The target is nicotinamidase from Spiroplasma, possibly one domain of it: MKALIVVDYQYDFADPNGSLYWPEGETLKEGIEQKIKFYKDNNWLVVFTMDWHPENHCSFEIWPPHCIQNTKGAEILVDTSVADFIVKKAVNIDEDSYSGFNFQVKGVAPLEEWLKEQKVEEVEICGLVKQYCVDATYQDALKHGFKASIIEELVK

The starting minibinder: GLRLRFPLKGKGKKTVDEVMNEFKRYMYRGVWASPAYLKMTEEEFRKLMDDSIEDFLRAASERYGVDLSEVRRALERLKELYIEVFRYDQAANQ

Co-folded model of the target and the binder:
């Protein structure tokens, strides 16, 4: 089984008006949508990770406020209705993680455990930001024993 | 080297937090939102931070009603956090 991990493709990172806009992030949208369709057409899995911060999140000491829970800034900019799993990370005031694998939410399976239950052996990773959350997610996928690669044309 | 511009908008009374958020936005756009800083030495990065703090405070003093000494103290604390981020990102880039 294969899974596509779409990392943090949210308004605040991907839209030019987002509070933490990463240059050219908006240009990935169509390619990510096509890759999601390709995965679903092959009966493979699609996973989204997203920052989901409270209003006074610890990361706001360093970064502008962003991806605040239940705001436009936190919205994923592609259709999530086909998602097999969604990872909401850094949900508590004192919690911060770049990787979609490094979170604990009461009543929600960790990403590694969920992927193994689905018999996933290989993951492909796309989204934002290549040097931060994308790379951290990639490194943790390798650490957990998955065959992993970054889709270079679908990261910024 | 690299020197950021702070074309601040608006005038009037602002809180320290509002002013700090403006600085963070300019630093994000000018530094963190590209890979160029990864090629800097820590000495070059510290100089960028010191120059940015002085330039920002000068621009803010001309436009905002705020306790500039409190803003300076907050910016000096933020500089040390940014240096930690810089070190982490450099290590991860190797």
């Amino acid at each position: 089984m294969k899974a596509l991990i779409v990392v943090d493709y949210q308004y605040d990172f991907a839209d030019p008006n987002g509070s933490l806009y990463w240059p050219e992030g908006e240009t990935l949208k169509e390619g990510i949508e096509q890759k999601i369709k390709f995965y679903k057409d092959n009966n493979w899995l699609v996973v989204f990770t997203m920052d989901w911060h409270p209003e006074n999140h610890c990361s706001f000491e360093i970064w502008p406020p962003h991806c605040i829970q239940n705001t436009k800034g936190a919205e994923i900019l592609v259709d999530t209705s086909v998602a097999d799993f969604i990872v909401k990370k850094a949900v508590n005031i004192d919690e911060d993680s770049y990787s979609g694998f490094n979170f604990q939410v009461k009543g929600v399976a960790p990403l590694e455990e969920w992927l193994k239950e689905q018999k996933v052996e290989e993951v492909e990773i796309c989204g934002l930001v290549k040097q931060y959350c994308v790379d951290a997610t990639y490194q943790d996928a390798l650490k957990h024993g998955f065959k992993a690669s970054i889709i270079e044309e679908l990261v910024k | 080297g690299l020197r950021l511009r702070f074309p601040l908008k608006g005038k009037g009374k602002k809180t320290v937090d509002e002013v700090m958020n403006e600085f963070k936005r300019y630093m994000y756009r000018g530094v963190w939102a590209s890979p160029a800083y990864l090629k800097m030495t820590e000495e070059e990065f510290r100089k960028l931070m010191d120059d940015s703090i002085e330039d920002f405070l000068r621009a803010a003093s001309e436009r905002y009603g705020v306790d500039l000494s409190e803003v300076r103290r907050a910016l000096e604390r933020l500089k040390e956090l940014y240096i930690e981020v810089f070190r982490y990102d450099q290590a991860a880039n190797q």

All structures and binding outcomes described here are computed predictions, not measurements.

Trial 1 makes the substitutions Tyr28Thr + Asp89Thr in the binder. Predicted affinity is about unchanged, so the starting design remains the parent, the best design so far, on which each trial is built. In the parent, Tyr28 hydrogen-bonds to the backbone of target Leu20 and rests against Leu20 and Trp63, while Asp89 hydrogen-bonds to target Tyr132. The variant docks differently, with Thr28 bonding to the backbone of target Phe60 and Thr89 grazing target Leu20 and Pro64. The tie therefore says little about what the original pose tolerates.

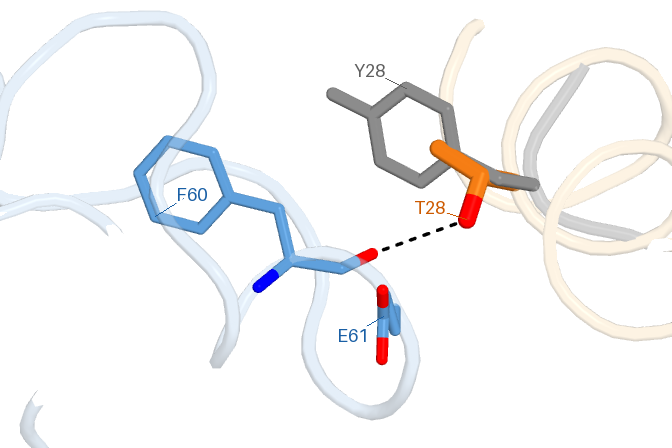
Tyr28Thr near target Phe60 and Glu61, with the old binder laid onto the new pose, the old side chain in gray, the new one in orange and target residues in blue. Dashes in these pictures mark polar contacts in a single prediction; the description keeps to bonds found in a majority of the models.

Trial 2, Ala33Arg, is predicted to be neutral. Both side chains lie against target Trp22 and Pro23, and arginine adds a hydrogen bond to the backbone of target Tyr21. Binder Val85 meanwhile loses touch with target Trp63, which may offset that bond.

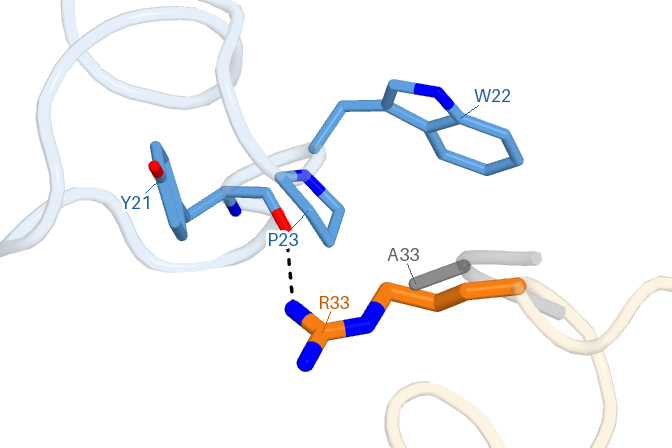
Ala33Arg beside target Tyr21, Trp22 and Pro23.

Trial 3 introduces Lys24Asn, and predicted affinity falls sharply. Lys24, on the binder's first helix, stretches along target Ile62, Trp63 and Pro64 and hydrogen-bonds to the Phe60 backbone. Asparagine is probably too short to do both jobs, and the variant cannot be placed reliably on the target.

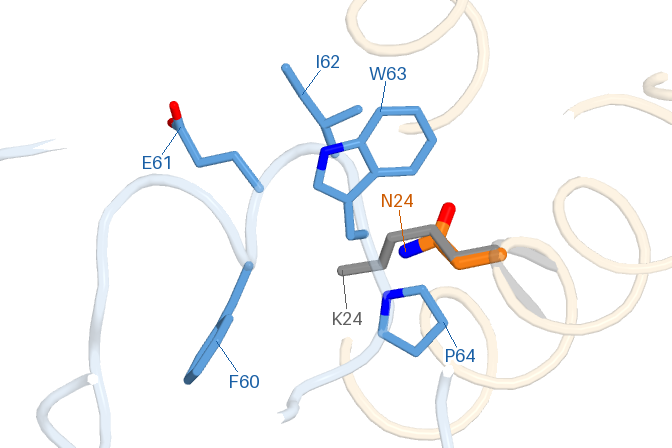
Lys24Asn laid onto the parent's pose, with target residues Phe60 through Pro64.

In trial 4, Asn21Asp leaves predicted affinity about level. Both residues sit against target Pro65, so this contact seems to tolerate a negative charge on a side chain of similar size.

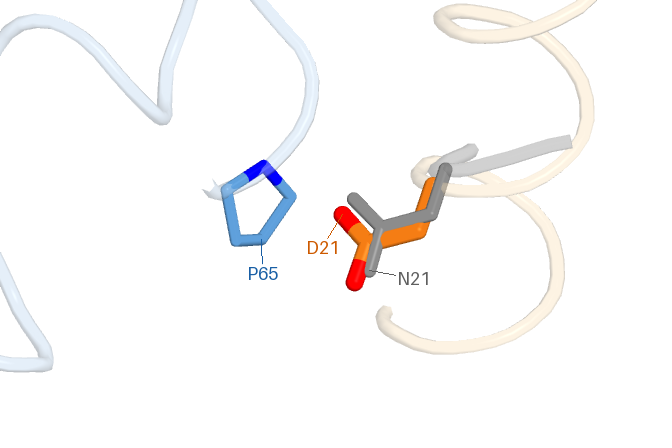
Asn21Asp next to target Pro65.

Trial 5, Arg25Ser, is predicted to be beneficial and gives a new parent. Arginine leans on target Pro64, whereas serine only brushes it. The reduced contact does not explain the gain, although a long, flexible, charged side chain may cost more to hold here than it returns.

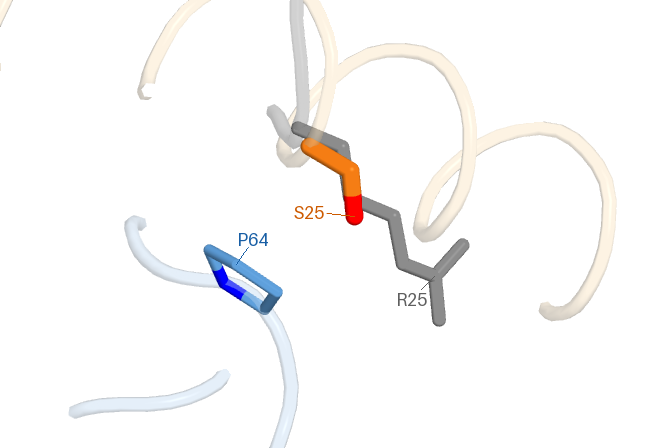
Arg25Ser next to target Pro64.

Trial 6 tests Arg29Met, with little change in predicted affinity. Arginine's hydrogen bond to the backbone of target Gly18 gives way to methionine packing against target Tyr21 and Pro23. Elsewhere, binder Leu78, Tyr82 and Tyr88 gain contacts and Asn21 loses one. The new packing plausibly compensates for what is lost.

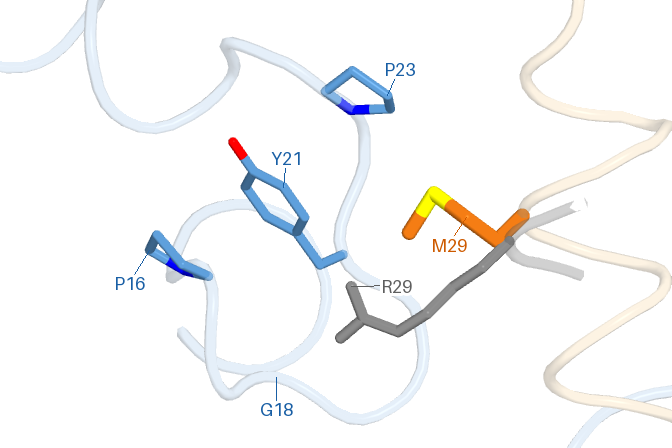
Arg29Met among target Pro16, Gly18, Tyr21 and Pro23.

Trial 7 combines Tyr28Met + Tyr37Ser, and predicted affinity falls. Methionine fits against target Leu20, Trp22 and Trp63 but cannot donate tyrosine's hydrogen bond to the Leu20 backbone. On the second helix, Tyr37 bonds to target Tyr132, whereas serine makes no lasting contact. Binder Asp89 gains packing against Tyr132, but either missing bond could account for the decline.

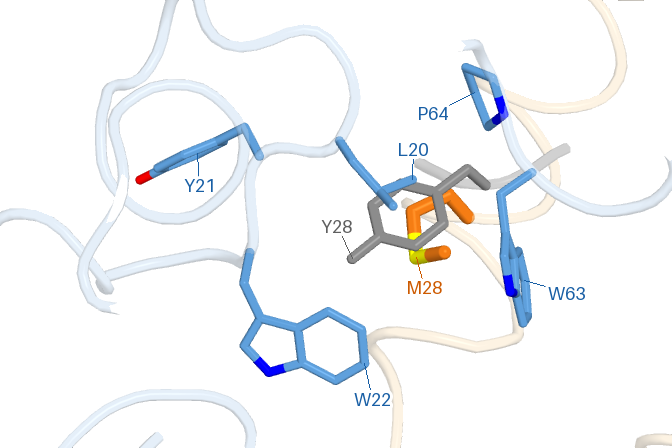
Tyr28Met with target Leu20, Tyr21, Trp22, Trp63 and Pro64.

Trial 8, Arg29Tyr, is predicted to be strongly deleterious. The bond to the target Gly18 backbone is replaced by packing and a backbone hydrogen bond at target Tyr21, and binder Arg77 loses its salt bridge to target Glu61. Methionine also gives up the Gly18 bond without penalty, so the trouble may instead lie in accommodating a rigid ring.

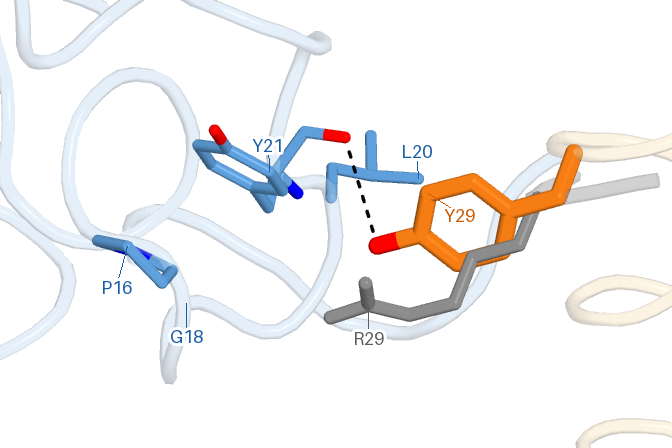
Arg29Tyr among target Pro16, Gly18, Leu20 and Tyr21.

With Lys24Val in trial 9, predicted affinity falls steeply, and no dependable docked arrangement emerges. Valine is nonpolar like lysine's stem, but it lacks both the length to run along target Ile62 to Pro64 and a donor for the Phe60 backbone. Together with asparagine, it suggests that neither polarity nor hydrophobicity suffices in a short side chain.

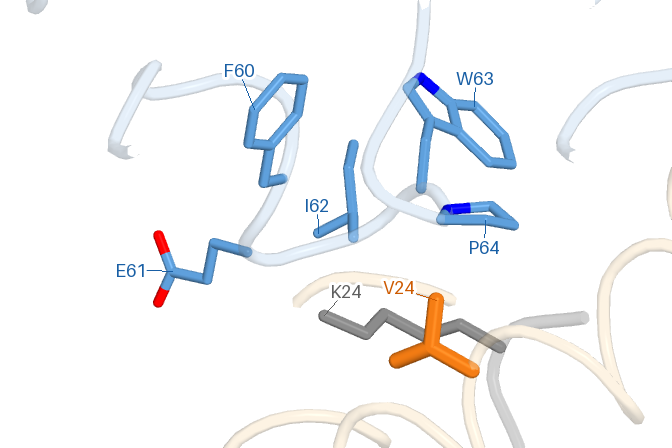
Lys24Val with target residues Phe60 through Pro64.

Trial 10 places Leu81Lys on the fourth helix and is predicted to be neutral. Leucine touches target Glu61 and Ile62. Lysine keeps the Ile62 contact and forms a salt bridge with Glu61, but binder Arg77 loses its own bridge to that residue, so one ion pair appears simply to replace another.

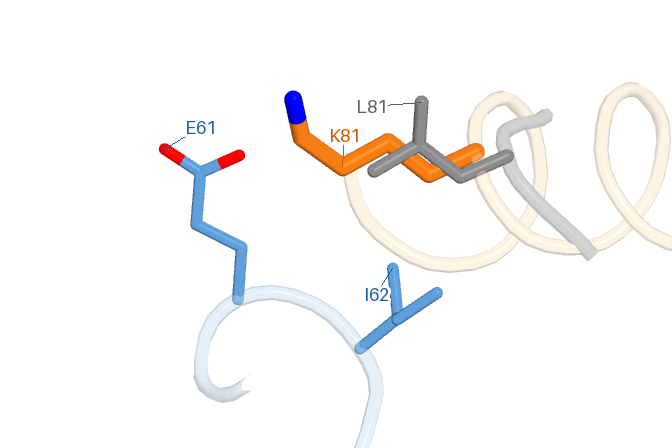
Leu81Lys beside target Glu61 and Ile62.

In trial 11, Ala33Tyr + Asp89Trp causes a large fall in predicted affinity. The parent's Ala33 nestles against target Trp22 and Pro23, and its Asp89 bonds to target Tyr132. With bulky aromatics at both positions, the binder's placement becomes uncertain. Crowding is a plausible cause, but neither substitution can be singled out.

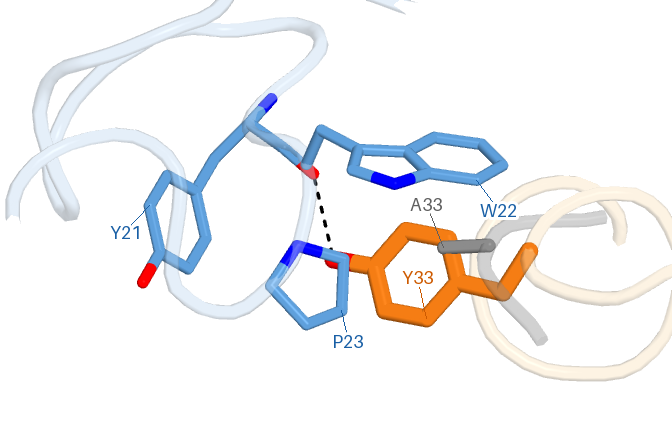
Ala33Tyr beside target Tyr21, Trp22 and Pro23.

Trial 12 makes Tyr82Phe, and predicted affinity holds steady. Removing the hydroxyl removes a hydrogen bond to the backbone of target Ile62, but the ring still lies against Ile62 and now meets Trp63 too. The ring seems to matter more than its hydroxyl.

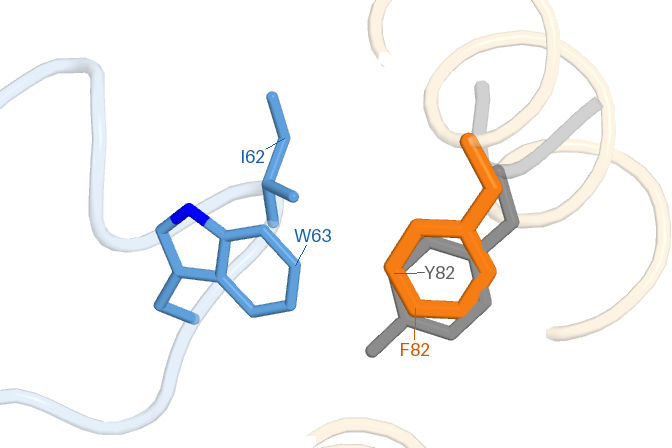
Tyr82Phe against target Ile62 and Trp63.

Trial 13 introduces Trp32Phe. Predicted affinity rises, and Phe32 joins Ser25 in the parent. Either ring contacts target Trp63, but with phenylalanine, binder Leu78, Tyr82 and Asp89 gain packing against target Ile62, Trp63 and Tyr132, respectively. The smaller ring may let the fourth helix settle more snugly, even though binder Arg77 loses its salt bridge to target Glu61.

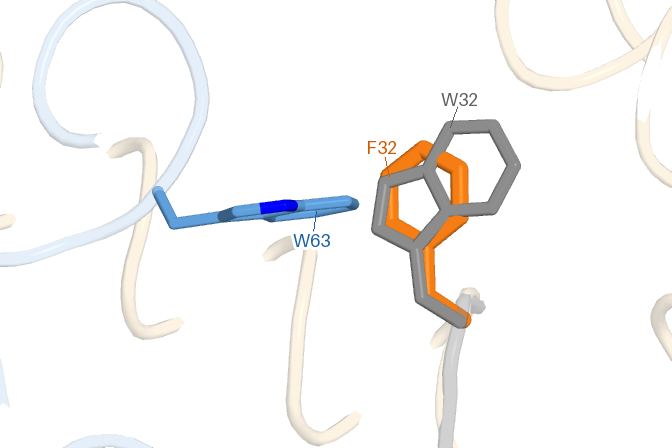
Trp32Phe against target Trp63.

Trial 14, Asp17Lys, is predicted to be neutral. Neither side chain keeps contact with the target, which probably explains why reversing the charge at this first-helix position matters so little.

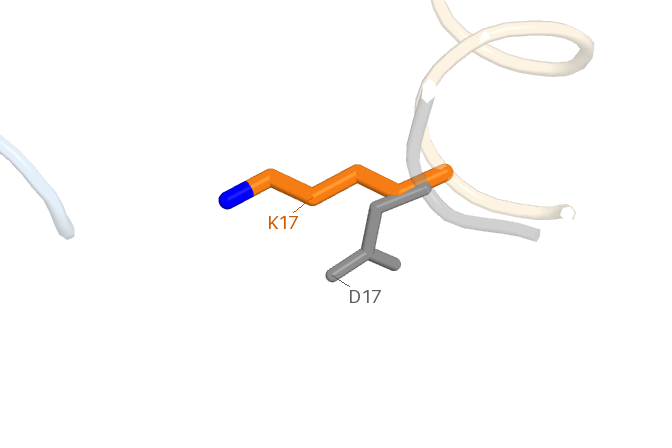
Asp17Lys, with no target residue close enough to be drawn.

For Tyr28Arg, in trial 15, the predicted effect is strongly deleterious. Tyrosine packs against target Leu20 and Trp63 and bonds to the Leu20 backbone, whereas the arginine variant has no reliable placement. Arginine can donate hydrogen bonds, but its charge is probably costly to bury among these nonpolar side chains.

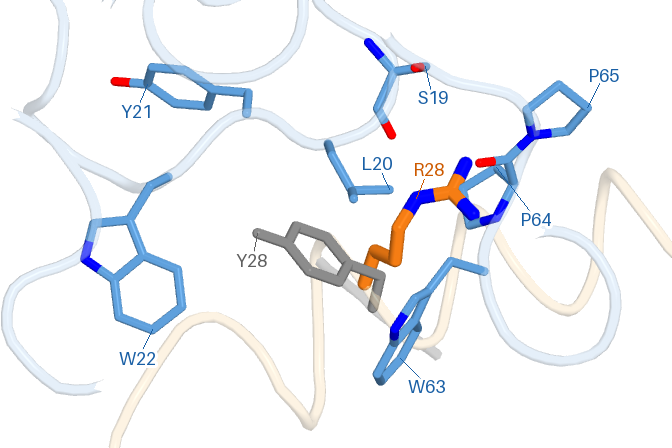
Tyr28Arg laid onto the parent's pose, with target Ser19 through Trp22 and Trp63 through Pro65.

Trial 16 pairs Tyr28Trp + Ala33Thr. Predicted affinity rises, and both substitutions pass into the parent. Tryptophan keeps tyrosine's contacts, adds a hydrogen bond to the backbone of target Tyr21 and reaches target Trp22. Threonine, like alanine, sits against target Trp22 and Pro23. The new contacts belong to the broader ring, but because the substitutions arrive together, neither can be credited alone.

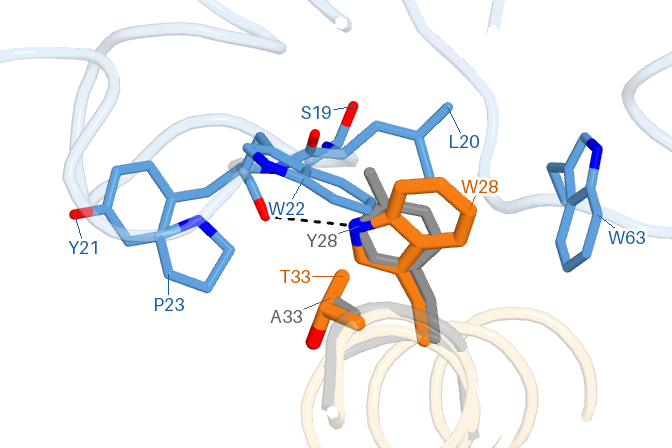
Tyr28Trp + Ala33Thr with target Ser19 through Pro23 and Trp63.

Trial 17, Trp28Ile, is predicted to be deleterious. Isoleucine still touches target Leu20, Trp22 and Trp63 but gives up the backbone hydrogen bonds to Leu20 and Tyr21. Among other shifts, binder Arg29 loses its bonds to the backbone of target Pro16 and Gly18. As with methionine, nonpolar contact alone appears to be a poor replacement for a ring bearing a hydrogen-bond donor.

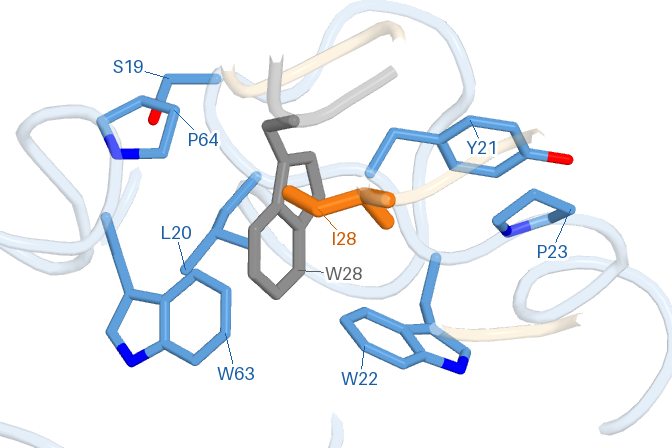
Trp28Ile with target Ser19 through Pro23, Trp63 and Pro64.

The best design overall is that of trial 16. It carries Arg25Ser + Tyr28Trp + Trp32Phe + Ala33Thr, and its predicted affinity is far above that of the start, with a confidently modelled interface.

Its sequence: GLRLRFPLKGKGKKTVDEVMNEFKSYMWRGVFTSPAYLKMTEEEFRKLMDDSIEDFLRAASERYGVDLSEVRRALERLKELYIEVFRYDQAANQ

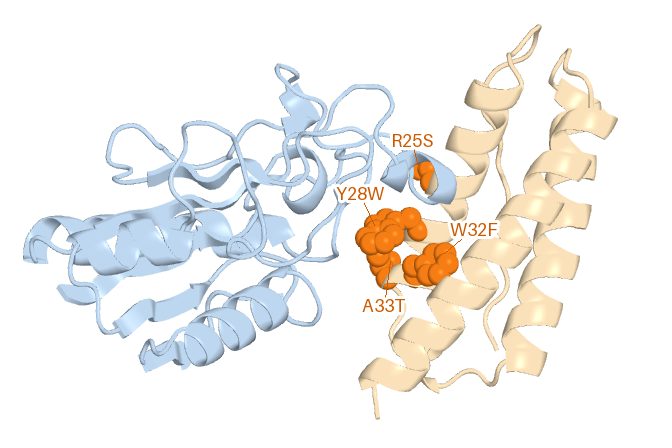
The whole final complex, with the target in pale blue, the binder in pale orange and the side chains that differ from the start as orange spheres.

The predictions favor a binder that covers two stretches of the target, Pro16 to Pro23 and Phe60 to Pro65, packing against their nonpolar side chains while hydrogen-bonding to their backbone. Binder positions 24 and 28 appear to anchor this pose. Position 24 favors lysine, with its long stem and donor tip. Position 28 favors an aromatic hydrogen-bond donor, and does best as tryptophan accompanied by Thr33.

Around these anchors, the predictions prefer serine to arginine at binder position 25 and phenylalanine to tryptophan at 32. Position 29 accepts flexible arginine or methionine. On the fourth helix, Leu78, Leu81, Tyr82 and Val85 supply nonpolar cover for target Ile62 and Trp63, with lysine tolerated at 81 and phenylalanine at 82.

The changes to avoid are short side chains at binder position 24, arginine or isoleucine at 28, tyrosine at 29, and the pairs Tyr28Met + Tyr37Ser and Ala33Tyr + Asp89Trp. An added hydrogen bond or salt bridge need not raise predicted affinity, especially when another contact is lost along the way.